# Substitutions in an antibody Fv designed against the OTU domain of mouse OTUD4

The target was the OTU domain of mouse OTU domain-containing protein 4 (OTUD4).

Target sequence: LYRKLVAKDGSCLFRAVAEQVLHSQSRHVEVRMACIRYLRENREKFEAFIEGSFEEYLKRLENPQEWVGQVEISALSLMYRKDFVIYQEPNVSPSHVTENNFPEKVLLCFSNGNHYDIVYPI

Starting Fv, with VH and VL each numbered sequentially: VH: EVQLVQSGAEVKKPGSSVKVSCKASGGIFRDYAMSWVRQAPGQGLEWMGGISPKRGTTNYAQKFQGRVTITADESTSTAYMELSSLRSEDTAVYYCARGHDDDNPLAFSWGQGTLVTVSS VL: NFMLTQPHSVSESPGKTVTISCTRSSGSIVLYLVYWYQQRPGSAPTTVIYRNNERPSGVPDRFSGSIDSSSNSASLTISGLKTEDEADYYCQSLGHSRRTGVFGGGTKLTVL

Co-folded model of the target and the binder:
């Protein structure tokens, strides 16, 4: 496995996904906004997982410094029809954080409790 | 070394408010999130909310939304938690806690606790 | 919303090993940090594990933490149990938005 570094900021998940699905990390803002739109359009599927107001959550998610978690990963999986697999440590089995049975995968390394880098098979 | 020193115990009547302070020493105050956790007698730990002074954000557990206000004063390195419309079930020990970084609501260092008793 | 479920109580003899579980009901636990706290009767909590498996300075290496993604759980393991380890233990993890901290219900450890 091969790890490709992503800029360490609140947009790192969207940068990693933008490289994987749009072939350019620079399109991360587009991925973030698409994710927000998907969540809003599918509120009934996601609202139960959000603490507090769903609309306030989405508004704060527009801020590029807002960190993201399972809700955003689940939405991105459905949007791009790819399942997410997360590596944390060398020699530790990866975690399948979505199980939508899509044939393609997004492989990420999650570190320091808040940062994603891209993982490529050799 | 981090030290979190809280204000003293308080006795309050139902319907009133309480404001507990937490003075932090060690490190740069704004570089760490501060959170408040309570524990009713014989019960577990309950997260109430937190503040990131550096990011200017606050977050509250839904149960306390509308009754709790968390603030920070960087000039005195002090965080505050104010709980209004007190009820007898708000009797608890209230802890401040400091996170590991400027945005992490998980506790790393703990204050000594402040007993708030709400009785008629 | 979700729950962190811990056993209500566990017990074990001095010198033995105990494991306390913390199971997350929704959202993959690997995406959210897990911290562990010890609280002796009448005292404030103290942090014994942070970031899943790291020990603060001064915490003995007989305390360890781990994550199991297949069961969506974290574990606190205490080896070489001592009578002073008798305490309540709490796990805590991030809420779905990573803006809140949720506690497990706590586990009373008795050392017999």
């Amino acid at each position: 496995l091969y790890r490709k570094l992503v800029a360490k900021d609140g947009s790192c998940l969207f940068r990693a996904v933008a490289e994987q699905v749009l072939h350019s990390q620079s399109r991360h803002v587009e991925v973030r906004m698409a994710c927000i739109r998907y969540l809003r359009e599918n509120r009934e599927k996601f609202e139960a997982f959000i603490e507090g107001s769903f609309e306030e959550y989405l508004k704060r998610l527009e801020n590029p410094q807002e960190w993201v978690g399972q809700v955003e990963i689940s939405a991105l999986s459905l949007m791009y029809r790819k399942d997410f697999v997360i590596y944390q440590e060398p020699n530790v089995s990866p975690s399948h954080v979505t199980e939508n049975n899509f044939p393609e995968k997004v492989l990420l390394c999650f570190s320091n409790g808040n940062h994603y880098d891209i993982v490529y098979p050799i | 070394e981090v030290q979190l020193v809280q204000s003293g115990a308080e006795v309050k009547k139902p319907g009133s408010s309480v404001k507990v302070s937490c003075k932090a020493s060690g490190g740069i105050f704004r570089d760490y999130a501060m959170s408040w956790v309570r524990q009713a007698p014989g019960q577990g730990l309950e997260w109430m909310g937190g503040i990131s002074p550096k990011r200017g954000t606050t977050n509250y557990a839904q149960k306390f939304q509308g009754r709790v206000t968390i603030t920070a004063d960087e000039s005195t390195s002090t965080a505050y938690m104010e709980l209004s419309s007190l009820r007898s079930e708000d009797t608890a020990v209230y802890y401040c806690a400091r996170g590991h970084d400027d945005d992490n609501p998980l506790a790393f260092s703990w204050g000594q606790g402040t007993l708030v008793t709400v009785s008629s | 919303n979700f729950m962190l479920t811990q056993p209500h109580s566990v017990s074990e003899s001095p010198g033995k090993t105990v494991t306390i579980s913390c199971t997350r009901s929704s959202g993959s636990i690997v995406l959210y940090l897990v911290y562990w706290y010890q609280q002796r009767p009448g005292s404030a909590p103290t942090t014994v594990i942070y970031r899943n498996n790291e020990r603060p300075s001064g915490v003995p290496d007989r305390f360890s933490g781990s994550i199991d993604s297949s069961s969506n759980s974290a574990s606190l393991t205490i080896s070489g149990l001592k009578t002073e380890d008798e305490a309540d233990y709490y796990c805590q993890s991030l809420g779905h938005s990573r803006r809140t901290g949720v506690f497990g219900g706590g586990t009373k450890l008795t050392v017999l």

All structures and binding effects described here were inferred by computation, and none was measured.

## 1. VL Val30Tyr

VL Val30Tyr, in CDR-L1, was predicted to diminish binding relative to the starting design. The valine had rested against target Gln88 and Ser95, whereas the mutant could not be placed reliably on the target. An aromatic ring may be too bulky for this site, and valine was retained.

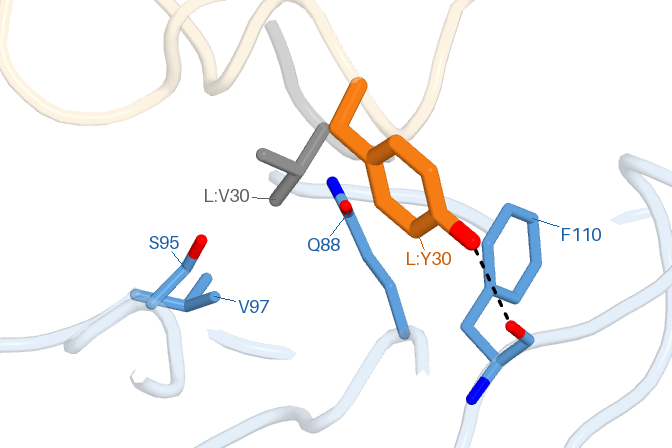
VL Val30Tyr, with the old side chain in gray, the new one in orange, and target Gln88, Ser95, Val97 and Phe110 in blue. Dashes in these pictures mark polar contacts in a single prediction; a bond that most other predictions lack is treated as absent in the text.

## 2. VL Leu33Gly/Ser97Asn

The double mutant VL Leu33Gly/Ser97Asn diminished predicted binding and was set aside. In CDR-L1, glycine lost the leucine's contact with target Gly113. In CDR-L3, the serine had hydrogen-bonded to target Glu51 and lain against Tyr57, both of which asparagine only grazed. The lost bond was a plausible cost, but this mutant did not separate the two substitutions.

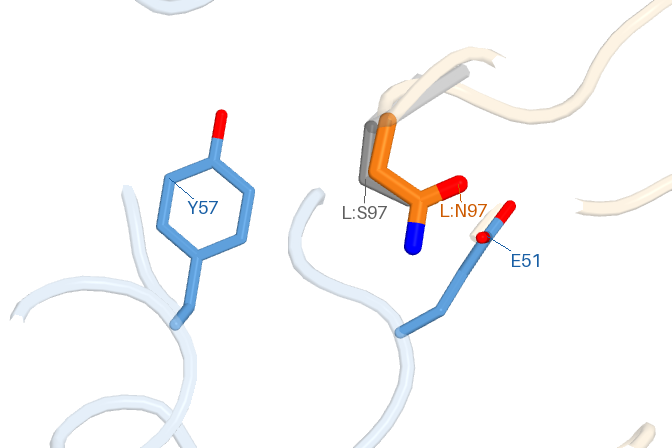
VL Ser97Asn beside target Glu51 and Tyr57.

## 3. VL His96Lys

In CDR-L3, VL His96Lys was predicted to diminish binding sharply and was rejected. Histidine had touched target Phe49 while its backbone hydrogen-bonded to target Glu51. Lysine gave no dependable arrangement of the complex, so a flexible, charged chain may be a poor replacement for the compact ring.

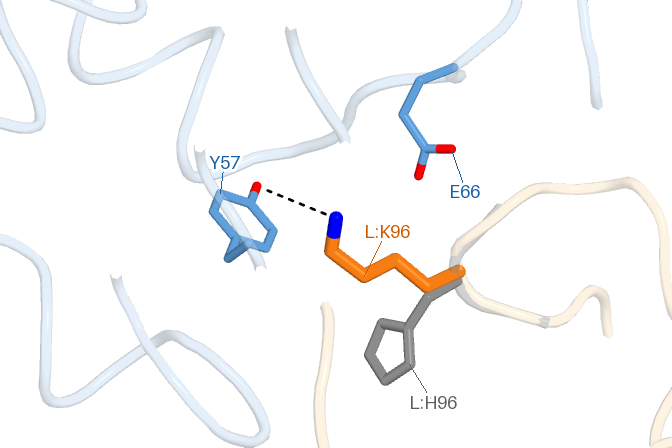
VL His96Lys near target Tyr57 and Glu66, with the old binder superimposed on the new pose.

## 4. VL Arg99Tyr

Predicted binding was essentially unchanged by VL Arg99Tyr in CDR-L3, so arginine stayed. It had contacted target Tyr57 and formed a salt bridge with Glu66, but also lay against the like-charged target Arg60. Tyrosine touched Arg60 without that repulsion and hydrogen-bonded to Glu66. VL Arg98 took over the salt bridge, while some CDR-L1 packing was lost. These changes may have cancelled out.

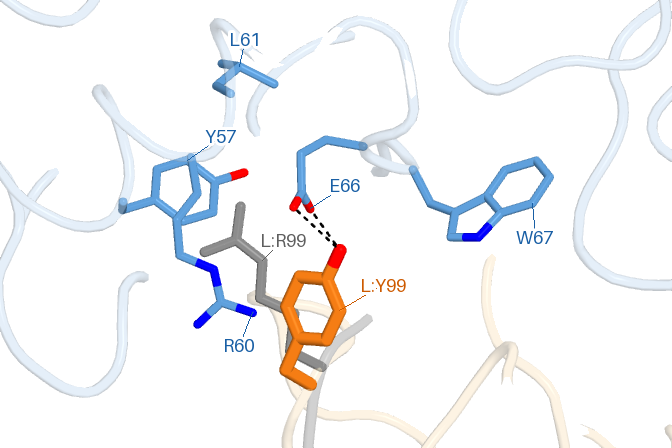
VL Arg99Tyr among target Tyr57, Arg60, Glu66 and Trp67.

## 5. VL Leu31Gly

VL Leu31Gly greatly diminished predicted binding and was discarded. This CDR-L1 leucine had nestled among target Gln70, Ile73, Val97 and Tyr116, and without it the binding geometry became uncertain. Its side chain probably anchored the loop in this largely hydrophobic patch, although the flexibility of glycine may also have mattered.

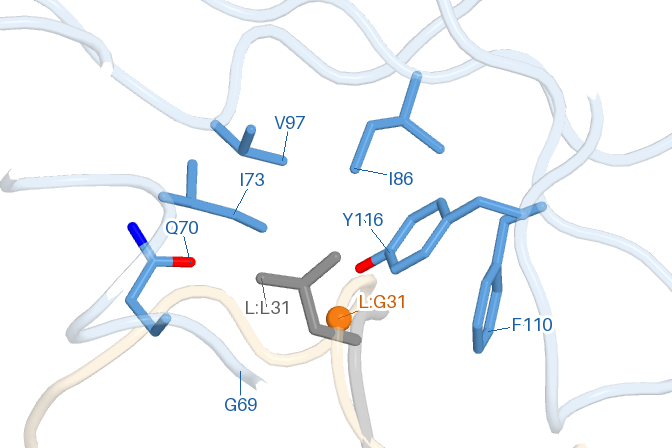
VL Leu31Gly with target Gln70, Ile73, Val97, Phe110 and Tyr116.

## 6. VL Arg98Ser

Binding was predicted to diminish with VL Arg98Ser in CDR-L3, which was not kept. Arginine had lain against target Val68 and hydrogen-bonded to the backbone of Gly113. Serine, apparently too short for that reach, met target Trp67 instead. VL His96 and VL Ser97 also lost their hydrogen bonds to target Glu51, suggesting that the effect spread along the loop.

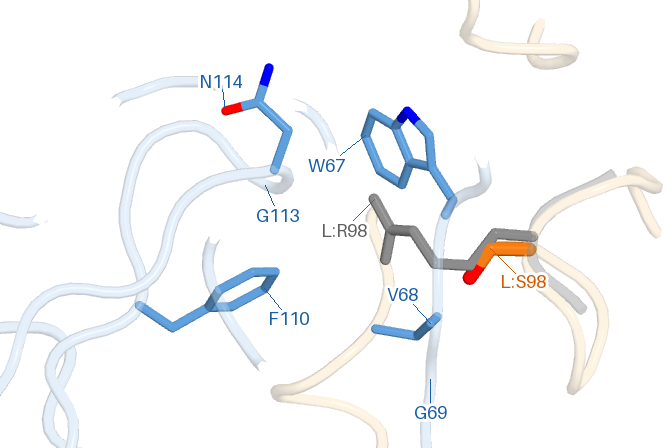
VL Arg98Ser near target Trp67, Val68 and Gly113.

## 7. VL Ser26Tyr

VL Ser26Tyr, in CDR-L1, was predicted to boost binding, and the mutant became the best design so far. Serine had scarcely reached target Phe49, whereas tyrosine spread across target Phe49, Gln70 and Val71. Covering this partly nonpolar surface with an aromatic ring probably supplied the gain. Elsewhere, VL Leu31 exchanged target Ile73 and Val97 for Phe110, and VH Asn59 lost its hydrogen bond to target Arg60.

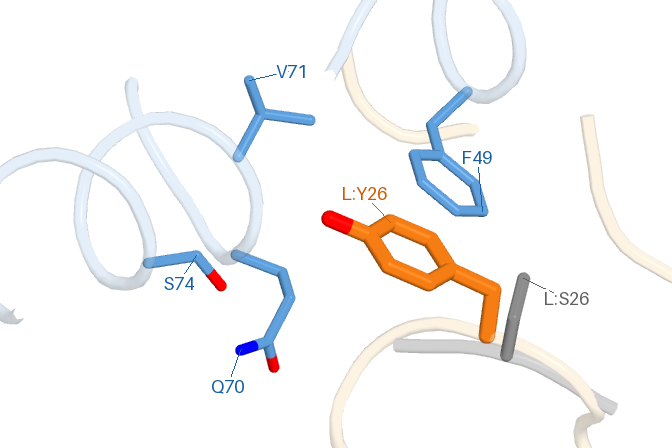
VL Ser26Tyr with target Phe49, Gln70, Val71 and Ser74.

## 8. VL Val30Ile

Adding VL Val30Ile boosted predicted binding further, and it too was carried forward. Isoleucine preserved the valine's contacts with target Gln88 and Ser95 and extended to Ile86, while neighbouring VL Leu31 gained contact with target Gly69. The extra carbon seemed to fill a small hydrophobic space without sacrificing the β-branched shape.

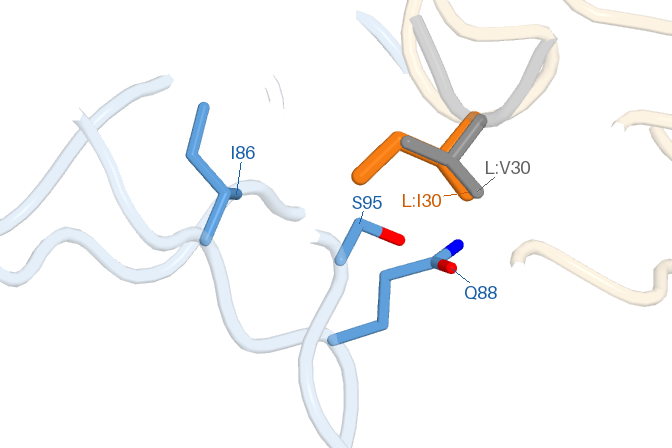
VL Val30Ile beside target Ile86, Gln88 and Ser95.

## 9. VL Ser28Asn

The CDR-L1 substitution VL Ser28Asn left predicted binding about level with the best design so far and was not adopted. Both residues touched target Val97 and hydrogen-bonded to target Gln70 through their own backbone. Such a bond needs no particular side chain, which may explain the tolerance.

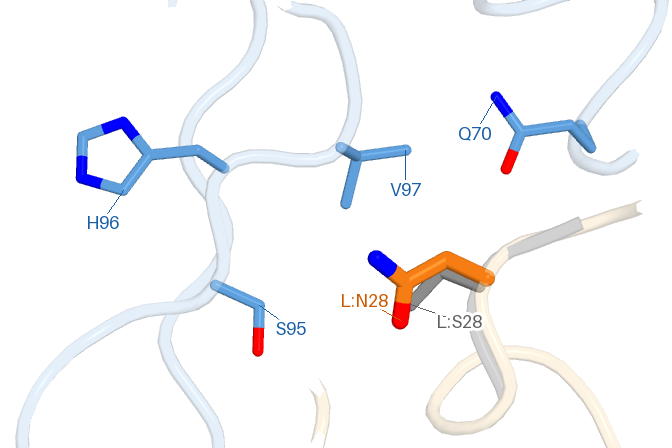
VL Ser28Asn with the target's Gln70, Ser95, His96 and Val97.

## 10. VL Ser97Asn

Made alone, VL Ser97Asn was predicted to diminish binding, and serine was retained. In this background serine only brushed target Glu66, and asparagine only brushed target Tyr57, so direct contacts did not explain the result. An indirect effect was possible, since VL His96 lost its hydrogen bond to target Glu72 and its contact with Gly69, although new hydrogen bonds formed elsewhere.

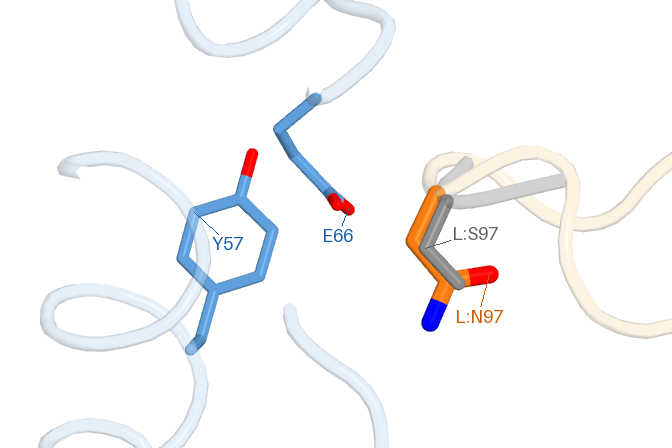
VL Ser97Asn near target Tyr57 and Glu66.

## 11. VL Tyr26Ser

The reversion VL Tyr26Ser diminished predicted binding severely, so tyrosine stayed. Its packing across target Phe49, Gln70 and Val71 shrank to a marginal contact with Phe49. The hydrogen bond from VH Asn59 to target Arg60 returned but evidently did not compensate, supporting a major role for the ring.

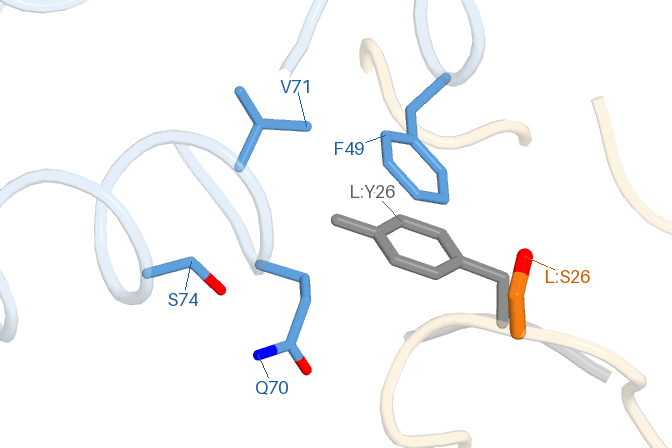
VL Tyr26Ser with target Phe49, Gln70, Val71 and Ser74.

## 12. VL Ile30Leu

VL Ile30Leu was predicted to diminish binding and was dropped. Leucine kept the contact with target Gln88 but traded Ile86 and Ser95 for Phe110, and VL Leu31 lost its packing against target Gln70. Because leucine and isoleucine are isomers, the difference pointed to shape, with branching close to the backbone apparently fitting better.

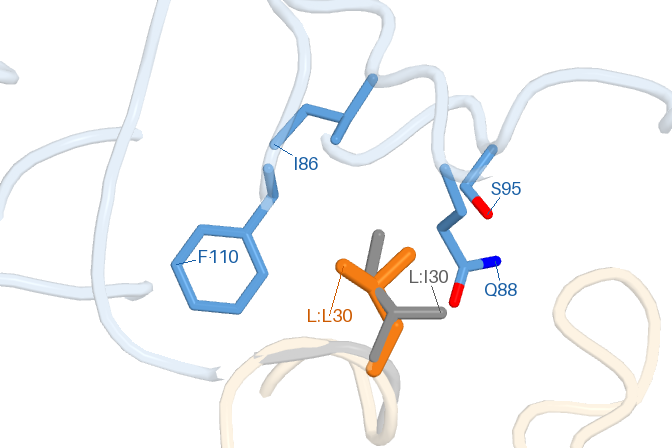
VL Ile30Leu among target Ile86, Gln88, Ser95 and Phe110.

## 13. VH Ser52Met/VL Leu33Gly

A slight boost in binding was predicted for VH Ser52Met/VL Leu33Gly, which became the best design so far. Neither position, in CDR-H2 and CDR-L1 respectively, made a persistent target contact before or after the change. VL His96 and VL Ser97 regained their hydrogen bonds to target Glu51, perhaps through a small loop adjustment. The benefit could not be assigned to either substitution.

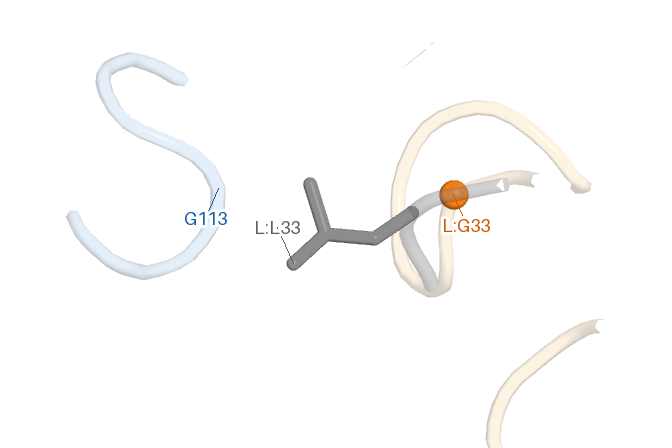
VL Leu33Gly near target Gly113.

## 14. VH Pro53Leu

VH Pro53Leu, in CDR-H2, made no appreciable difference to predicted binding and was not kept. Neither proline nor leucine engaged the target consistently, which fitted the neutral result. VL His96 exchanged its backbone hydrogen bond to target Glu51 for packing against target Ile50 and Glu51.

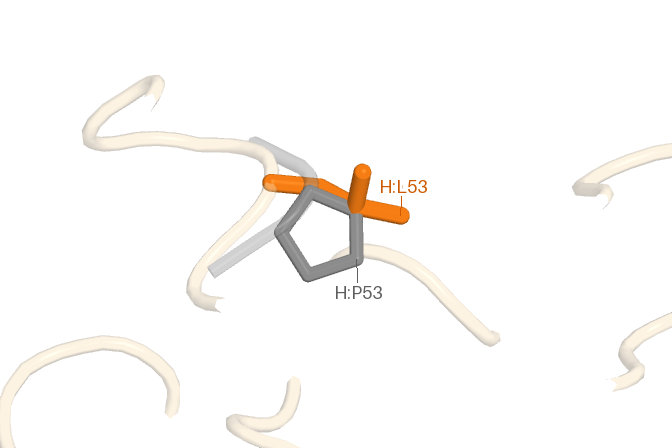
VH Pro53Leu, with no target residue close enough to be drawn.

## 15. VL Gly27Leu/Thr100Asn

With VL Gly27Leu/Thr100Asn, predicted binding stayed about the same, and the pair was not adopted. In CDR-L1, glycine had hardly touched target Gln70, whereas leucine covered target Phe49, Gln70 and Val71. However, VL Tyr26 lost its own contacts with the latter two, so the new packing seemed mainly to replace the old. In CDR-L3, threonine had hydrogen-bonded to target Glu51, which asparagine merely skimmed.

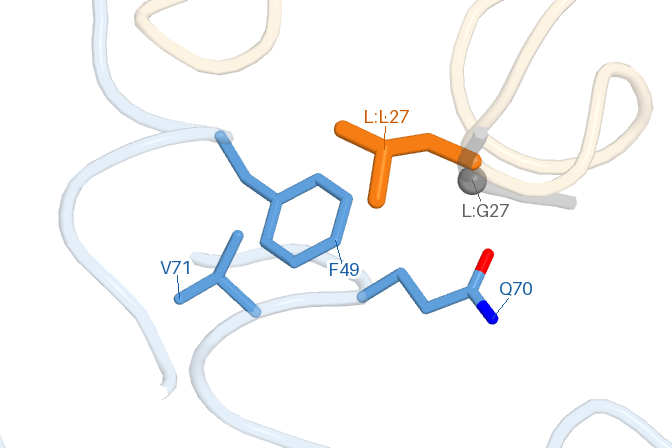
VL Gly27Leu beside target Phe49, Gln70 and Val71.

## 16. VL Gly27Leu

On its own, VL Gly27Leu was predicted to diminish binding, and glycine was retained. Leucine reached target Phe49 and Gln70, but VL Tyr26 again lost target Gln70 and Val71, suggesting that the neighbours competed for one surface. VL Thr100Asn had apparently offset this cost in the preceding mutant, for reasons the contacts left unclear.

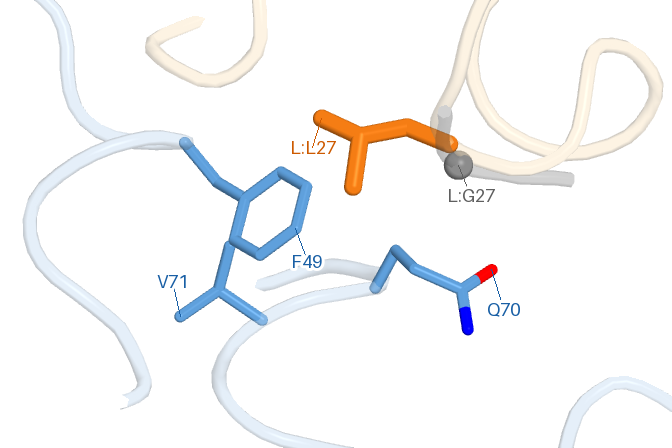
VL Gly27Leu with target Phe49, Gln70 and Val71.

## 17. VL Tyr26Ser/Ser97Asn

Combining VL Tyr26Ser/Ser97Asn was predicted to diminish binding greatly, and the mutant was rejected. Serine at VL position 26 kept contact with target Phe49 but not with Gln70 or Val71. Asparagine at VL position 97 lost the hydrogen bond to target Glu51 and made only glancing contacts. Each substitution had been unfavourable alone, so both probably contributed.

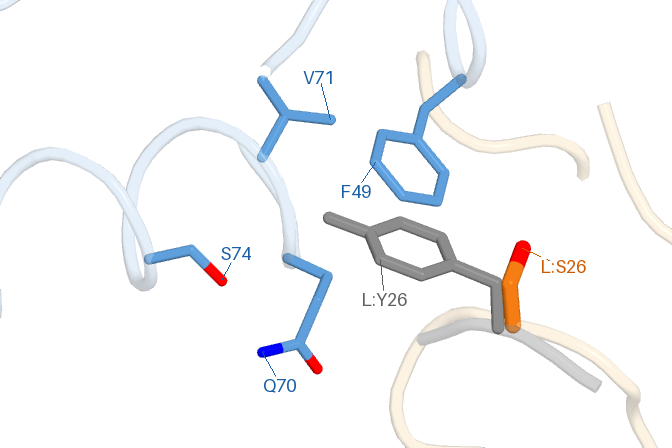
VL Tyr26Ser near target Phe49, Gln70, Val71 and Ser74.

## The final design and what the predictions favoured

The best design overall carried VH Ser52Met and VL Ser26Tyr/Val30Ile/Leu33Gly. Together these substitutions were predicted to boost binding greatly over the start, and the interface was modelled with confidence.

Final sequences: VH: EVQLVQSGAEVKKPGSSVKVSCKASGGIFRDYAMSWVRQAPGQGLEWMGGIMPKRGTTNYAQKFQGRVTITADESTSTAYMELSSLRSEDTAVYYCARGHDDDNPLAFSWGQGTLVTVSS VL: NFMLTQPHSVSESPGKTVTISCTRSYGSIILYGVYWYQQRPGSAPTTVIYRNNERPSGVPDRFSGSIDSSSNSASLTISGLKTEDEADYYCQSLGHSRRTGVFGGGTKLTVL

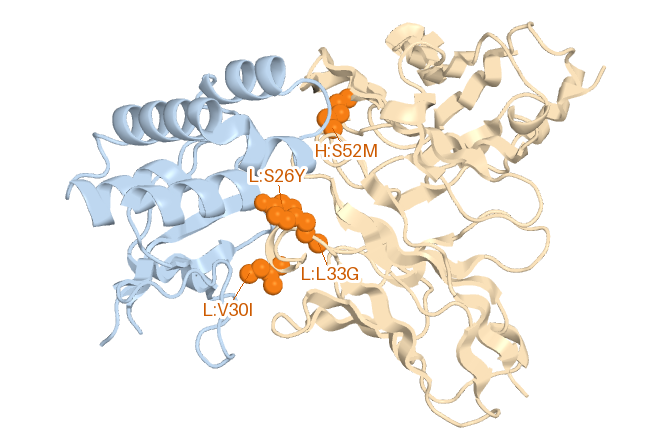
The final complex, with the target in pale blue, the binder in pale orange and the side chains that differ from the start as orange spheres.

VL carried the modelled interface, with CDR-L1 supplying much of the packing. The predictions favoured an aromatic ring at VL Tyr26, covering target Phe49, Gln70 and Val71, and a β-branched aliphatic side chain at VL Ile30, reaching target Ile86. They also favoured keeping hydrophobic VL Leu31 against target Phe110 and Tyr116. Hydrogen bonds from VL Ser28 and VL Tyr32 to target Gln70 accompanied this packing, as did framework bonds from VL Asn1 to target Ala48 and from VL Ser69 to target Ser95.

In CDR-L3, the predictions favoured the existing polar residues: the ring of VL His96 beside target Val71 and Glu72, the small VL Ser97 joining VL Thr100 at target Glu51, and the long VL Arg98 reaching the backbone of target Gly113. Asparagine was tolerated at VL position 28 and tyrosine at VL position 99.

The choices to avoid in VL, as predicted, were serine at 26, leucine alone at 27, tyrosine or leucine at 30, glycine at 31, lysine at 96, asparagine at 97 and serine at 98. Added bulk appeared most useful where it covered fresh target surface without displacing a neighbour.